# Fitting a nanobody around a target tryptophan

A tryptophan projects from a helix of the bacterial molybdopterin synthase sulfur carrier subunit, offering a broad ring for a binder to lean on. Our binder is a 119-residue nanobody. All structures and effects described here come from computation, not experiment.

Target sequence: MKIKLRFFGQLRDLTKRDEIELEVQNKTTVGDLIWLVGERFPQLREHLKVVSFAVDNEYATKDSELKDGNEVGLLPPISGGSHG

Starting nanobody: QVQLQESGGGLVQAGGSLRLSCAASGITLKNNILAWYRQTPGKQRERIAIIFLSGRITYVDSVKGRFTISRDDAKNTMYLQMNSLIPEDTAVYYCNLVHFTRFGMEEFWGRGTQVTVSS

A model of the two together, with the target as the first chain:
């Protein structure tokens, strides 16, 4: 099945992409997808420790089963940063 | 405290079999990604088998048809059945667990168990 993966915030900078299309096995979960993203984009692995996941603009859990045509968003936390 | 503890390693003749176990405490194996890795001195760890959250299992080509990963959720233990062993399988074998929180993923490792295959 095909899914669309969207990168937000610093993930866009690290991948140099807004989005990609991925082909995954049927019954792939969100958690499995995130693991596969870490394999495909090793530069993201540290960031994947602190991202939220959305499927079709709704919050998802690691166990959520993906469906063909789903749009998955990787949402890093908003950094409070050095501006205190 | 999360611990992964491997057992079942040792010395075996080529063509023989071993079954490795990985017992988990402080976390359940269910609902996590599980894997076996191996490492020879001077080389990077190689992932040889993985069970995804979906239940799908994959192997690297060098072990396909010879090794079988499995788990027993009631015993909170993962296994690696290794058949038709060859000297190239000599390595330290590690179990690995990837756990997902609402805020990302965490990775846990066992201490490793030595497998030595003599010709």

Numbering runs sequentially along each chain, not by an antibody scheme. The target's tryptophan, Trp35, meets the nanobody's framework and all three binding loops, CDR1 to CDR3. Each trial alters the template, meaning the best design so far, and is compared with it.

## Trial 1: F52T

The binder's Phe52, in CDR2, rests against target Asp32, Trp35 and Leu36. Can a small, polar threonine take over?

Result: F52T is predicted to be strongly deleterious. No reliable binding arrangement emerges, probably because threonine cannot cover the helix surface as the ring does.

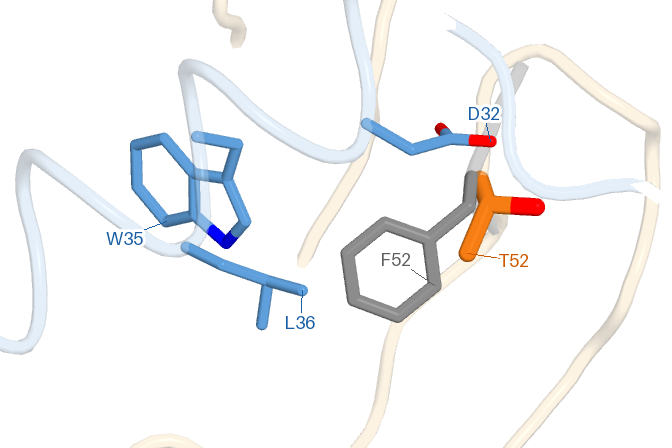
F52T beside target Asp32, Trp35 and Leu36, with the old side chain gray, the new one orange and target residues blue. Each close-up shows one of several predicted models, with close polar atoms joined by dashes; the text goes by what most predictions agree on, which may be fewer bonds.

## Trial 2: G104W

Gly104, in CDR3, grazes target Leu48, Lys49, Val50, Val51 and Phe53. What happens with tryptophan here?

Result: The variant is expected to be a much weaker binder, and its position on the target becomes uncertain. The loop may need glycine's small size or backbone freedom.

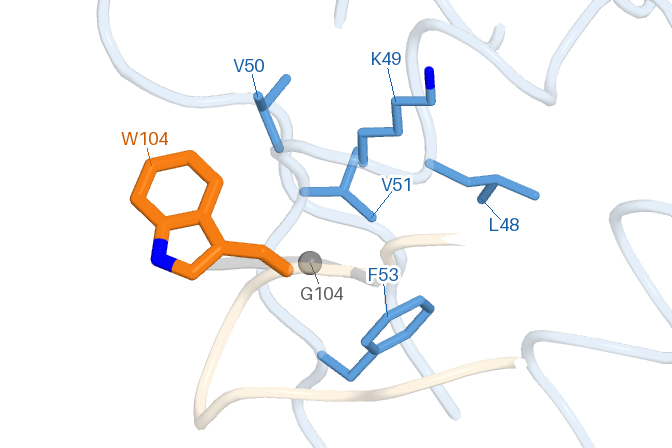
G104W near target Leu48, Lys49, Val50, Val51 and Phe53.

## Trial 3: F100P

Phe100, also in CDR3, lies against target Gly31, Ile34 and Lys62. How does proline compare?

Result: The change is expected to reduce affinity sharply, with no dependable model of the complex. Proline removes the aromatic ring and constrains the backbone, and either could be responsible.

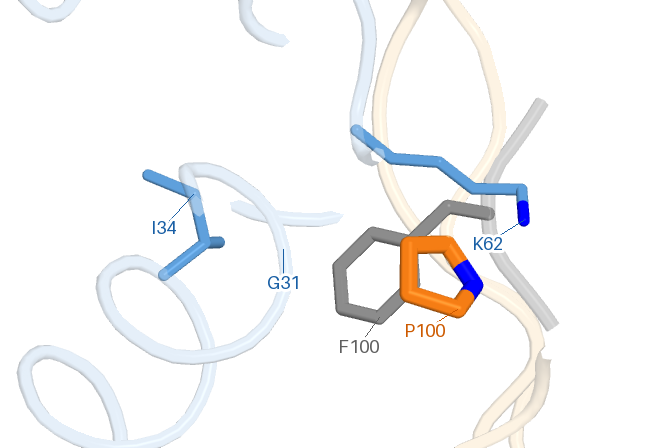
F100P with target Gly31, Ile34 and Lys62.

## Trial 4: N31Y

The backbone of Asn31, in CDR1, hydrogen-bonds to target Lys62. Does a tyrosine side chain make a difference?

Result: N31Y is predicted to be neutral and is not kept. The hydrogen bond persists, as one made by the backbone can, and the ring adds no contact.

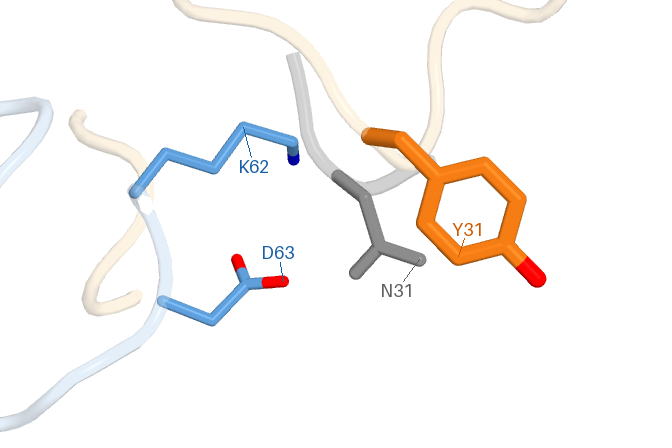
N31Y near target Lys62 and Asp63.

## Trial 5: N31L and G104R

Asn31 bonds to target Lys62, while Gly104 skims the target stretch around Val50. What do leucine and arginine, respectively, do together?

Result: The pair is predicted to be highly deleterious, and the nanobody finds no convincing placement. The earlier trials make G104R the likelier cause, though neither change is tested alone.

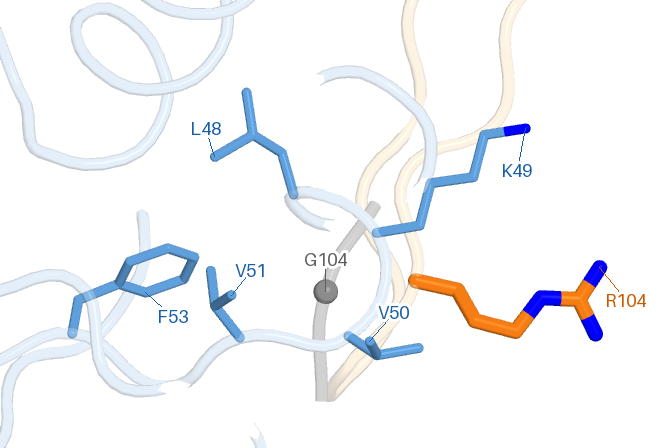
G104R near target Leu48, Lys49, Val50, Val51 and Phe53.

## Trial 6: I50K

Ile50, in CDR2, presses on target Trp35. Lysine can also lie along aromatic rings, so how does it fare?

Result: I50K is expected to reduce affinity greatly, leaving the binding geometry unresolved. A flexible, charged side chain probably fits poorly where a branched hydrocarbon sat.

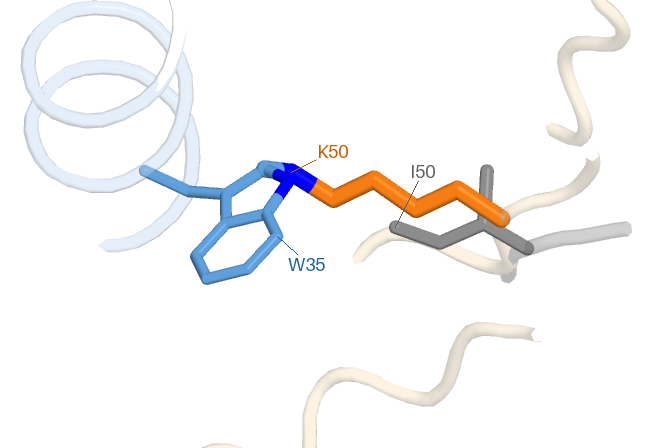
I50K beside target Trp35.

## Trial 7: N31G

Asn31 holds target Lys62 through its backbone. What if glycine removes the side chain altogether?

Result: The variant is expected to be a stronger binder and becomes the template. The same hydrogen bond remains, so this residue's contacts do not explain the gain. Glycine may let CDR1 adopt a more comfortable shape.

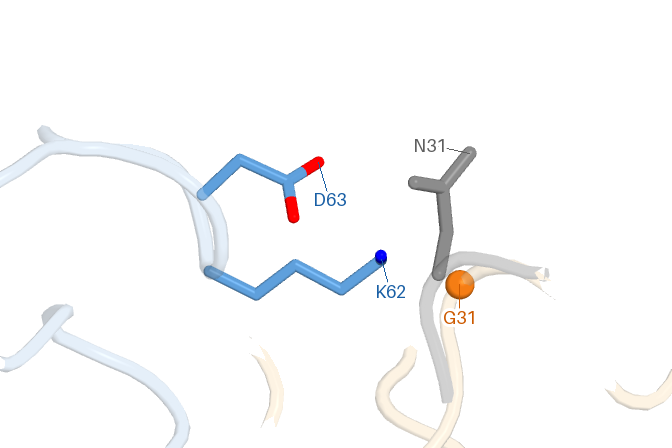
N31G near target Lys62 and Asp63.

## Trial 8: L53F

Leu53, in CDR2, now nestles among target Thr29, Gly31, Asp32 and Lys62, and its backbone hydrogen-bonds to Asp32. How does phenylalanine suit this spot?

Result: L53F is predicted to be strongly deleterious, and no trustworthy complex forms in the model. Both residues are hydrophobic, which suggests that leucine's shape matters.

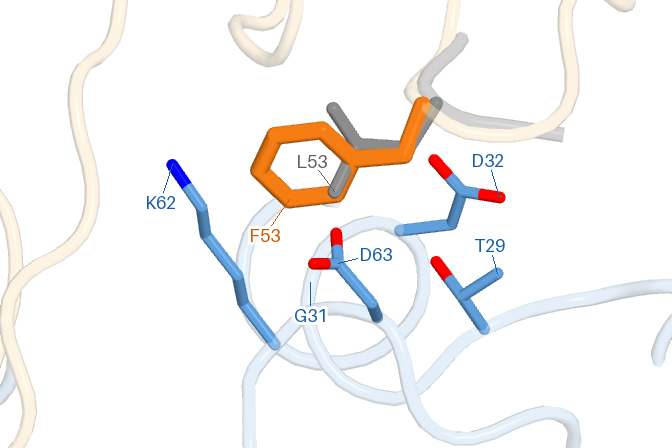
L53F among target Thr29, Gly31, Asp32, Lys62 and Asp63.

## Trial 9: R56Q and E106H

Arg56, in CDR2, leans on target Gln25, while Glu106, in CDR3, has no lasting contact. What follows when they become glutamine and histidine?

Result: The pair is expected to enhance affinity, and both changes enter the template. Gln56 still touches Gln25 and adds a hydrogen bond to the target's Asn26 backbone, while His106 meets target Lys49. The binder's Met105 gains contact with target Ile34 and Trp35, although its Ser54 loses a side-chain hydrogen bond to Asp32. Either change could account for the benefit.

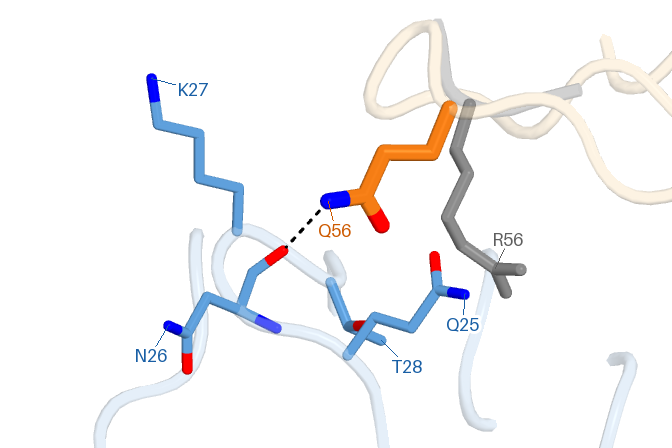
R56Q beside target Gln25, Asn26, Lys27 and Thr28.

## Trial 10: F100I and M105W

Phe100 contacts target Gly31, Ile34 and Lys62. Met105, in CDR3, contacts Ile34, Trp35 and Leu48, and shares a backbone hydrogen bond with Leu48. What do isoleucine at 100 and tryptophan at 105 bring?

Result: This design is expected to be a far weaker binder. Ile100 misses Ile34. Trp105 keeps Ile34 and Leu48 and reaches target Arg45, but loses Trp35 and the backbone bond. Its bulk may displace the loop, though the two effects are not separated.

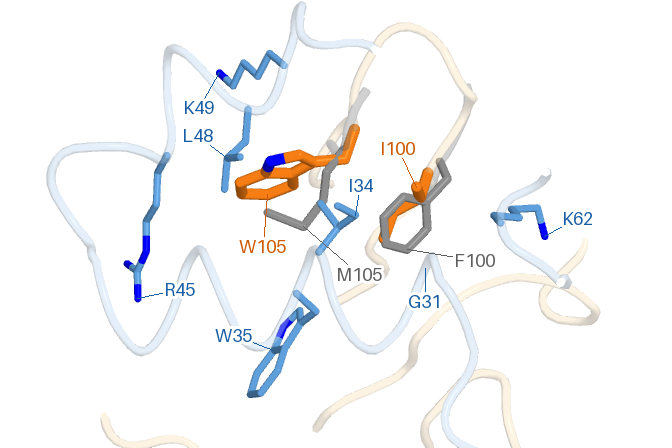
M105W and F100I with target Gly31, Ile34, Trp35, Arg45, Leu48, Lys49 and Lys62.

## Trial 11: L53E and F103R

Leu53 sits by target Asp32 and Lys62, and Phe103, in CDR3, pairs backbone to backbone with target Val50. How do glutamate at 53 and arginine at 103 behave?

Result: Together they are predicted to be severely deleterious, with no clear docking position. Glutamate could attract Lys62 but would also crowd the acidic Asp32. Arginine's share is unknown.

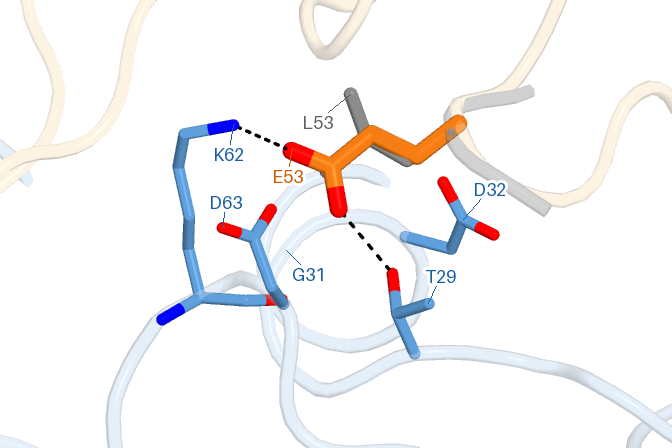
L53E among target Thr29, Gly31, Asp32, Lys62 and Asp63.

## Trial 12: F100V

Phe100 spans target Gly31, Ile34 and Lys62. What does the smaller valine do in its place?

Result: F100V is expected to reduce affinity. Valine keeps Gly31 and Lys62 but falls short of Ile34, while the binder's Gly104 gains a backbone hydrogen bond with target Val51. Valine may fill the space less well, although lost contacts need not be the whole explanation.

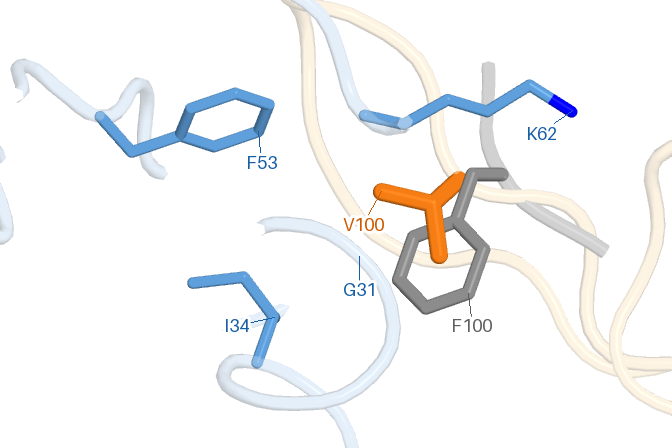
F100V with target Gly31, Ile34, Phe53 and Lys62.

## Trial 13: T58A

Thr58, in CDR2, only brushes target Gln25. What is the effect of trimming it to alanine?

Result: The variant is expected to be a weaker binder. Ala58 makes no lasting contact, but so faint a loss hardly explains the outcome. Threonine may help support its own strand.

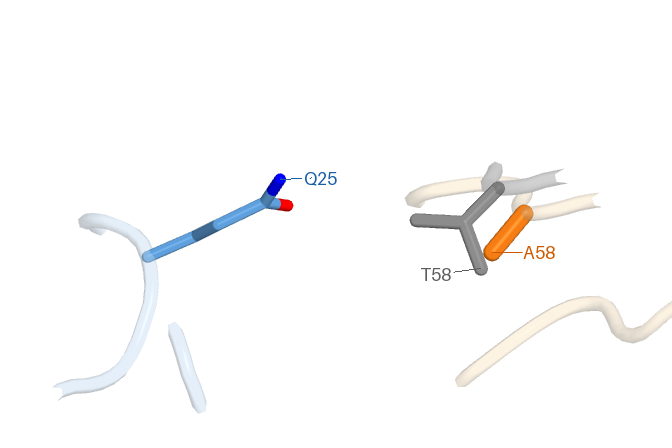
T58A near target Gln25.

## Trial 14: S54T

Ser54, in CDR2, hydrogen-bonds through its backbone to target Asp32. Threonine keeps the hydroxyl and adds a methyl group, but does that matter?

Result: S54T is predicted to be deleterious. Thr54 loses the bond and only skims target Lys27, Thr28, Thr29 and Asp32, while the binder's Leu53 parts from Thr29. The branch probably nudges this turn out of place.

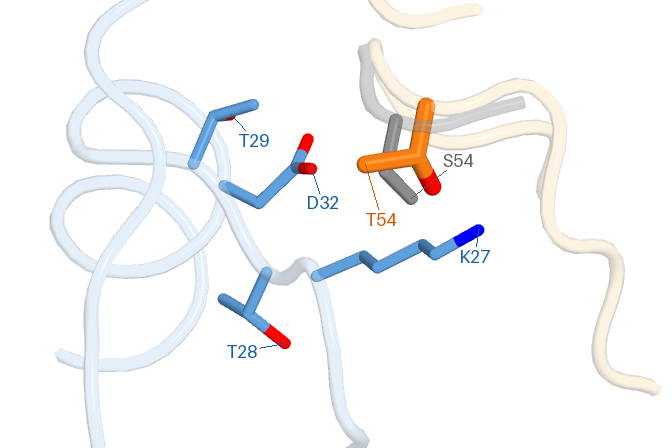
S54T near target Lys27, Thr28, Thr29 and Asp32.

## Trial 15: F52W

Phe52 covers target Asp32, Trp35 and Leu36. How does the larger ring system of tryptophan compare?

Result: F52W is expected to reduce affinity substantially. Trp52 keeps those partners, and the binder's Glu107 reaches Trp35. However, its Arg47 and Ile50 come away from Trp35, and Gln56 from target Gln25. Given the threonine result, this position seems to need a side chain of just phenylalanine's size.

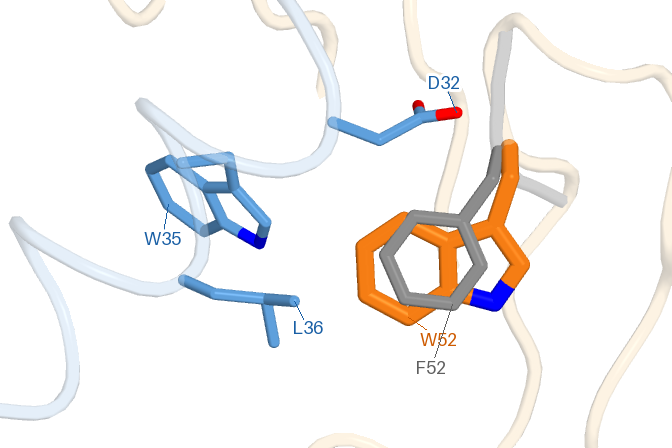
F52W beside target Asp32, Trp35 and Leu36.

## Trial 16: H99S and F100I

His99, in CDR3, has no persistent target contact, while Phe100 meets target Gly31, Ile34 and Lys62. What happens with serine at 99 and isoleucine at 100?

Result: The pair is predicted to be neutral, and the template stands. Ser99 stays clear of the target, Ile100 retains only Gly31, and the binder's Met105 leaves Trp35. Contacts do not explain this tolerance. Serine may compensate, or isoleucine may cost little, which would point to M105W in trial 10.

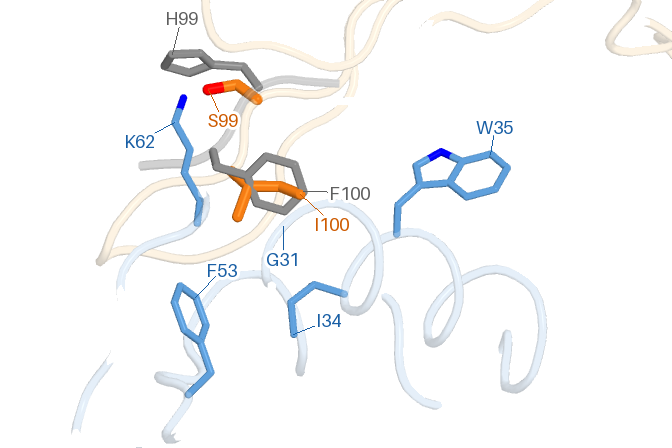
F100I and H99S with target Gly31, Ile34, Trp35, Phe53 and Lys62.

## Trial 17: L53K and S54I

Leu53 and Ser54 both hydrogen-bond to target Asp32 through their backbones, and Leu53 also touches Thr29, Gly31 and Lys62. How does the turn respond to lysine at 53 and isoleucine at 54?

Result: A much weaker binder is expected, with no credible placement on the target. Lysine brings like charge near Lys62, and isoleucine branches as threonine did, so either could disturb the turn.

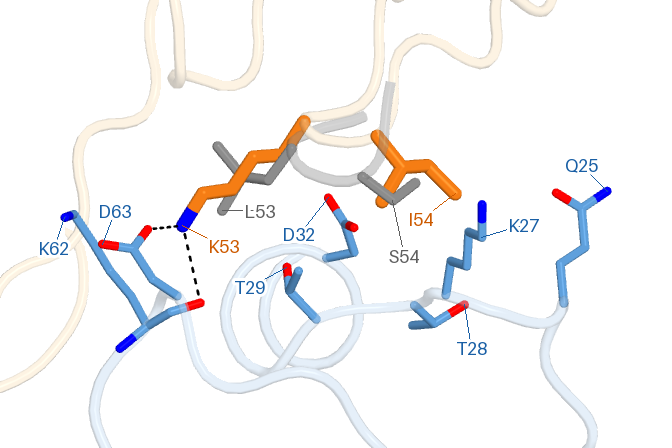
L53K and S54I near target Gln25, Lys27, Thr28, Thr29, Asp32, Lys62 and Asp63.

## Trial 18: L53F and F103L

Leu53 lies by target Gly31 and Asp32, and Phe103 bonds to the target's Val50 backbone. What if the two swap side chains?

Result: The swap is predicted to be strongly deleterious, and the modelled complex is unreliable. L53F alone did as much on an earlier template, so we learn little about position 103.

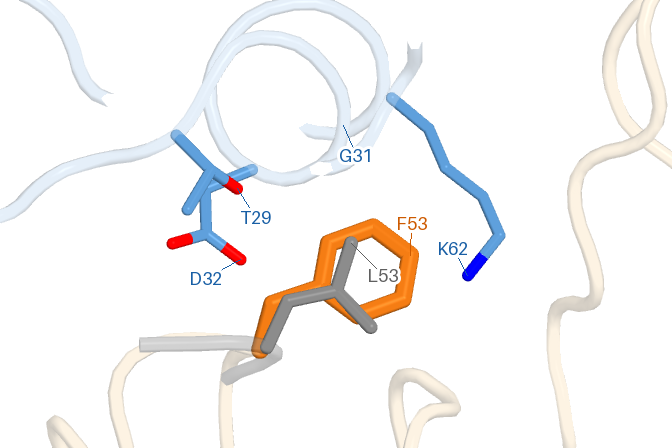
L53F among target Thr29, Gly31, Asp32 and Lys62.

## Trial 19: V98A

Val98, in CDR3, rests on target Trp35. What does shortening it to alanine do?

Result: V98A is predicted to be beneficial and joins the template. Ala98 hardly touches Trp35, and the binder's Ser54 regains its side-chain hydrogen bond to target Asp32. The binder's Leu53 and Met105 stop packing against target Thr29 and Leu48, respectively. The extra room may let the nanobody settle differently around the tryptophan.

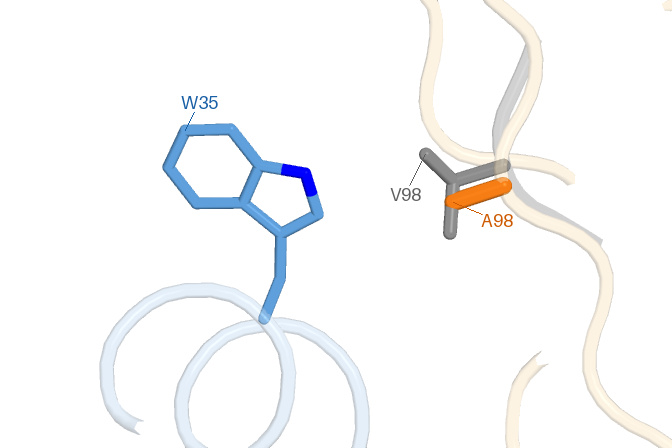
V98A beside target Trp35.

## The resulting design

The best design carries N31G, R56Q, V98A and E106H. It is expected to be a much stronger binder than the starting nanobody, although its interface is modelled with only moderate confidence.

Final sequence: QVQLQESGGGLVQAGGSLRLSCAASGITLKGNILAWYRQTPGKQRERIAIIFLSGQITYVDSVKGRFTISRDDAKNTMYLQMNSLIPEDTAVYYCNLAHFTRFGMHEFWGRGTQVTVSS

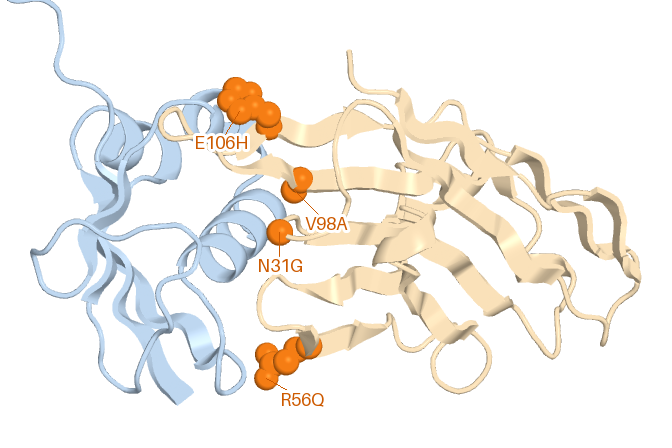
The whole final complex, with the target pale blue, the binder pale orange and side chains that differ from the start as orange spheres.

## What this target wants from a binder

The predictions favor a snug, largely hydrophobic cradle for target Trp35, built from the binder's Ile33, Arg47, Ile50, Phe52 and Met105. Position 52 does best with phenylalanine, 50 with isoleucine rather than lysine, and 98 with a small alanine. Phe100 covers target Gly31, Ile34 and Lys62, and while isoleucine passes in one pairing, no replacement improves on it.

At target Asp32, the predictions favor leucine at binder position 53 and an unbranched serine at 54. Backbone hydrogen bonds further tie the binder's Gly31, Phe103 and Met105 to target Lys62, Val50 and Leu48, respectively. Around the rim, Gln56 and His106 are favored as a pair and Thr58 is worth keeping, while Arg47 and Glu107 form modelled salt bridges with target Glu39 and Arg45.

The changes predicted to be worth avoiding are added bulk at 52, 53 or 104, threonine at 52, branching at 54, and proline or valine at 100. Charge at 53 and tryptophan at 105 are also suspect, though each appears only alongside another change.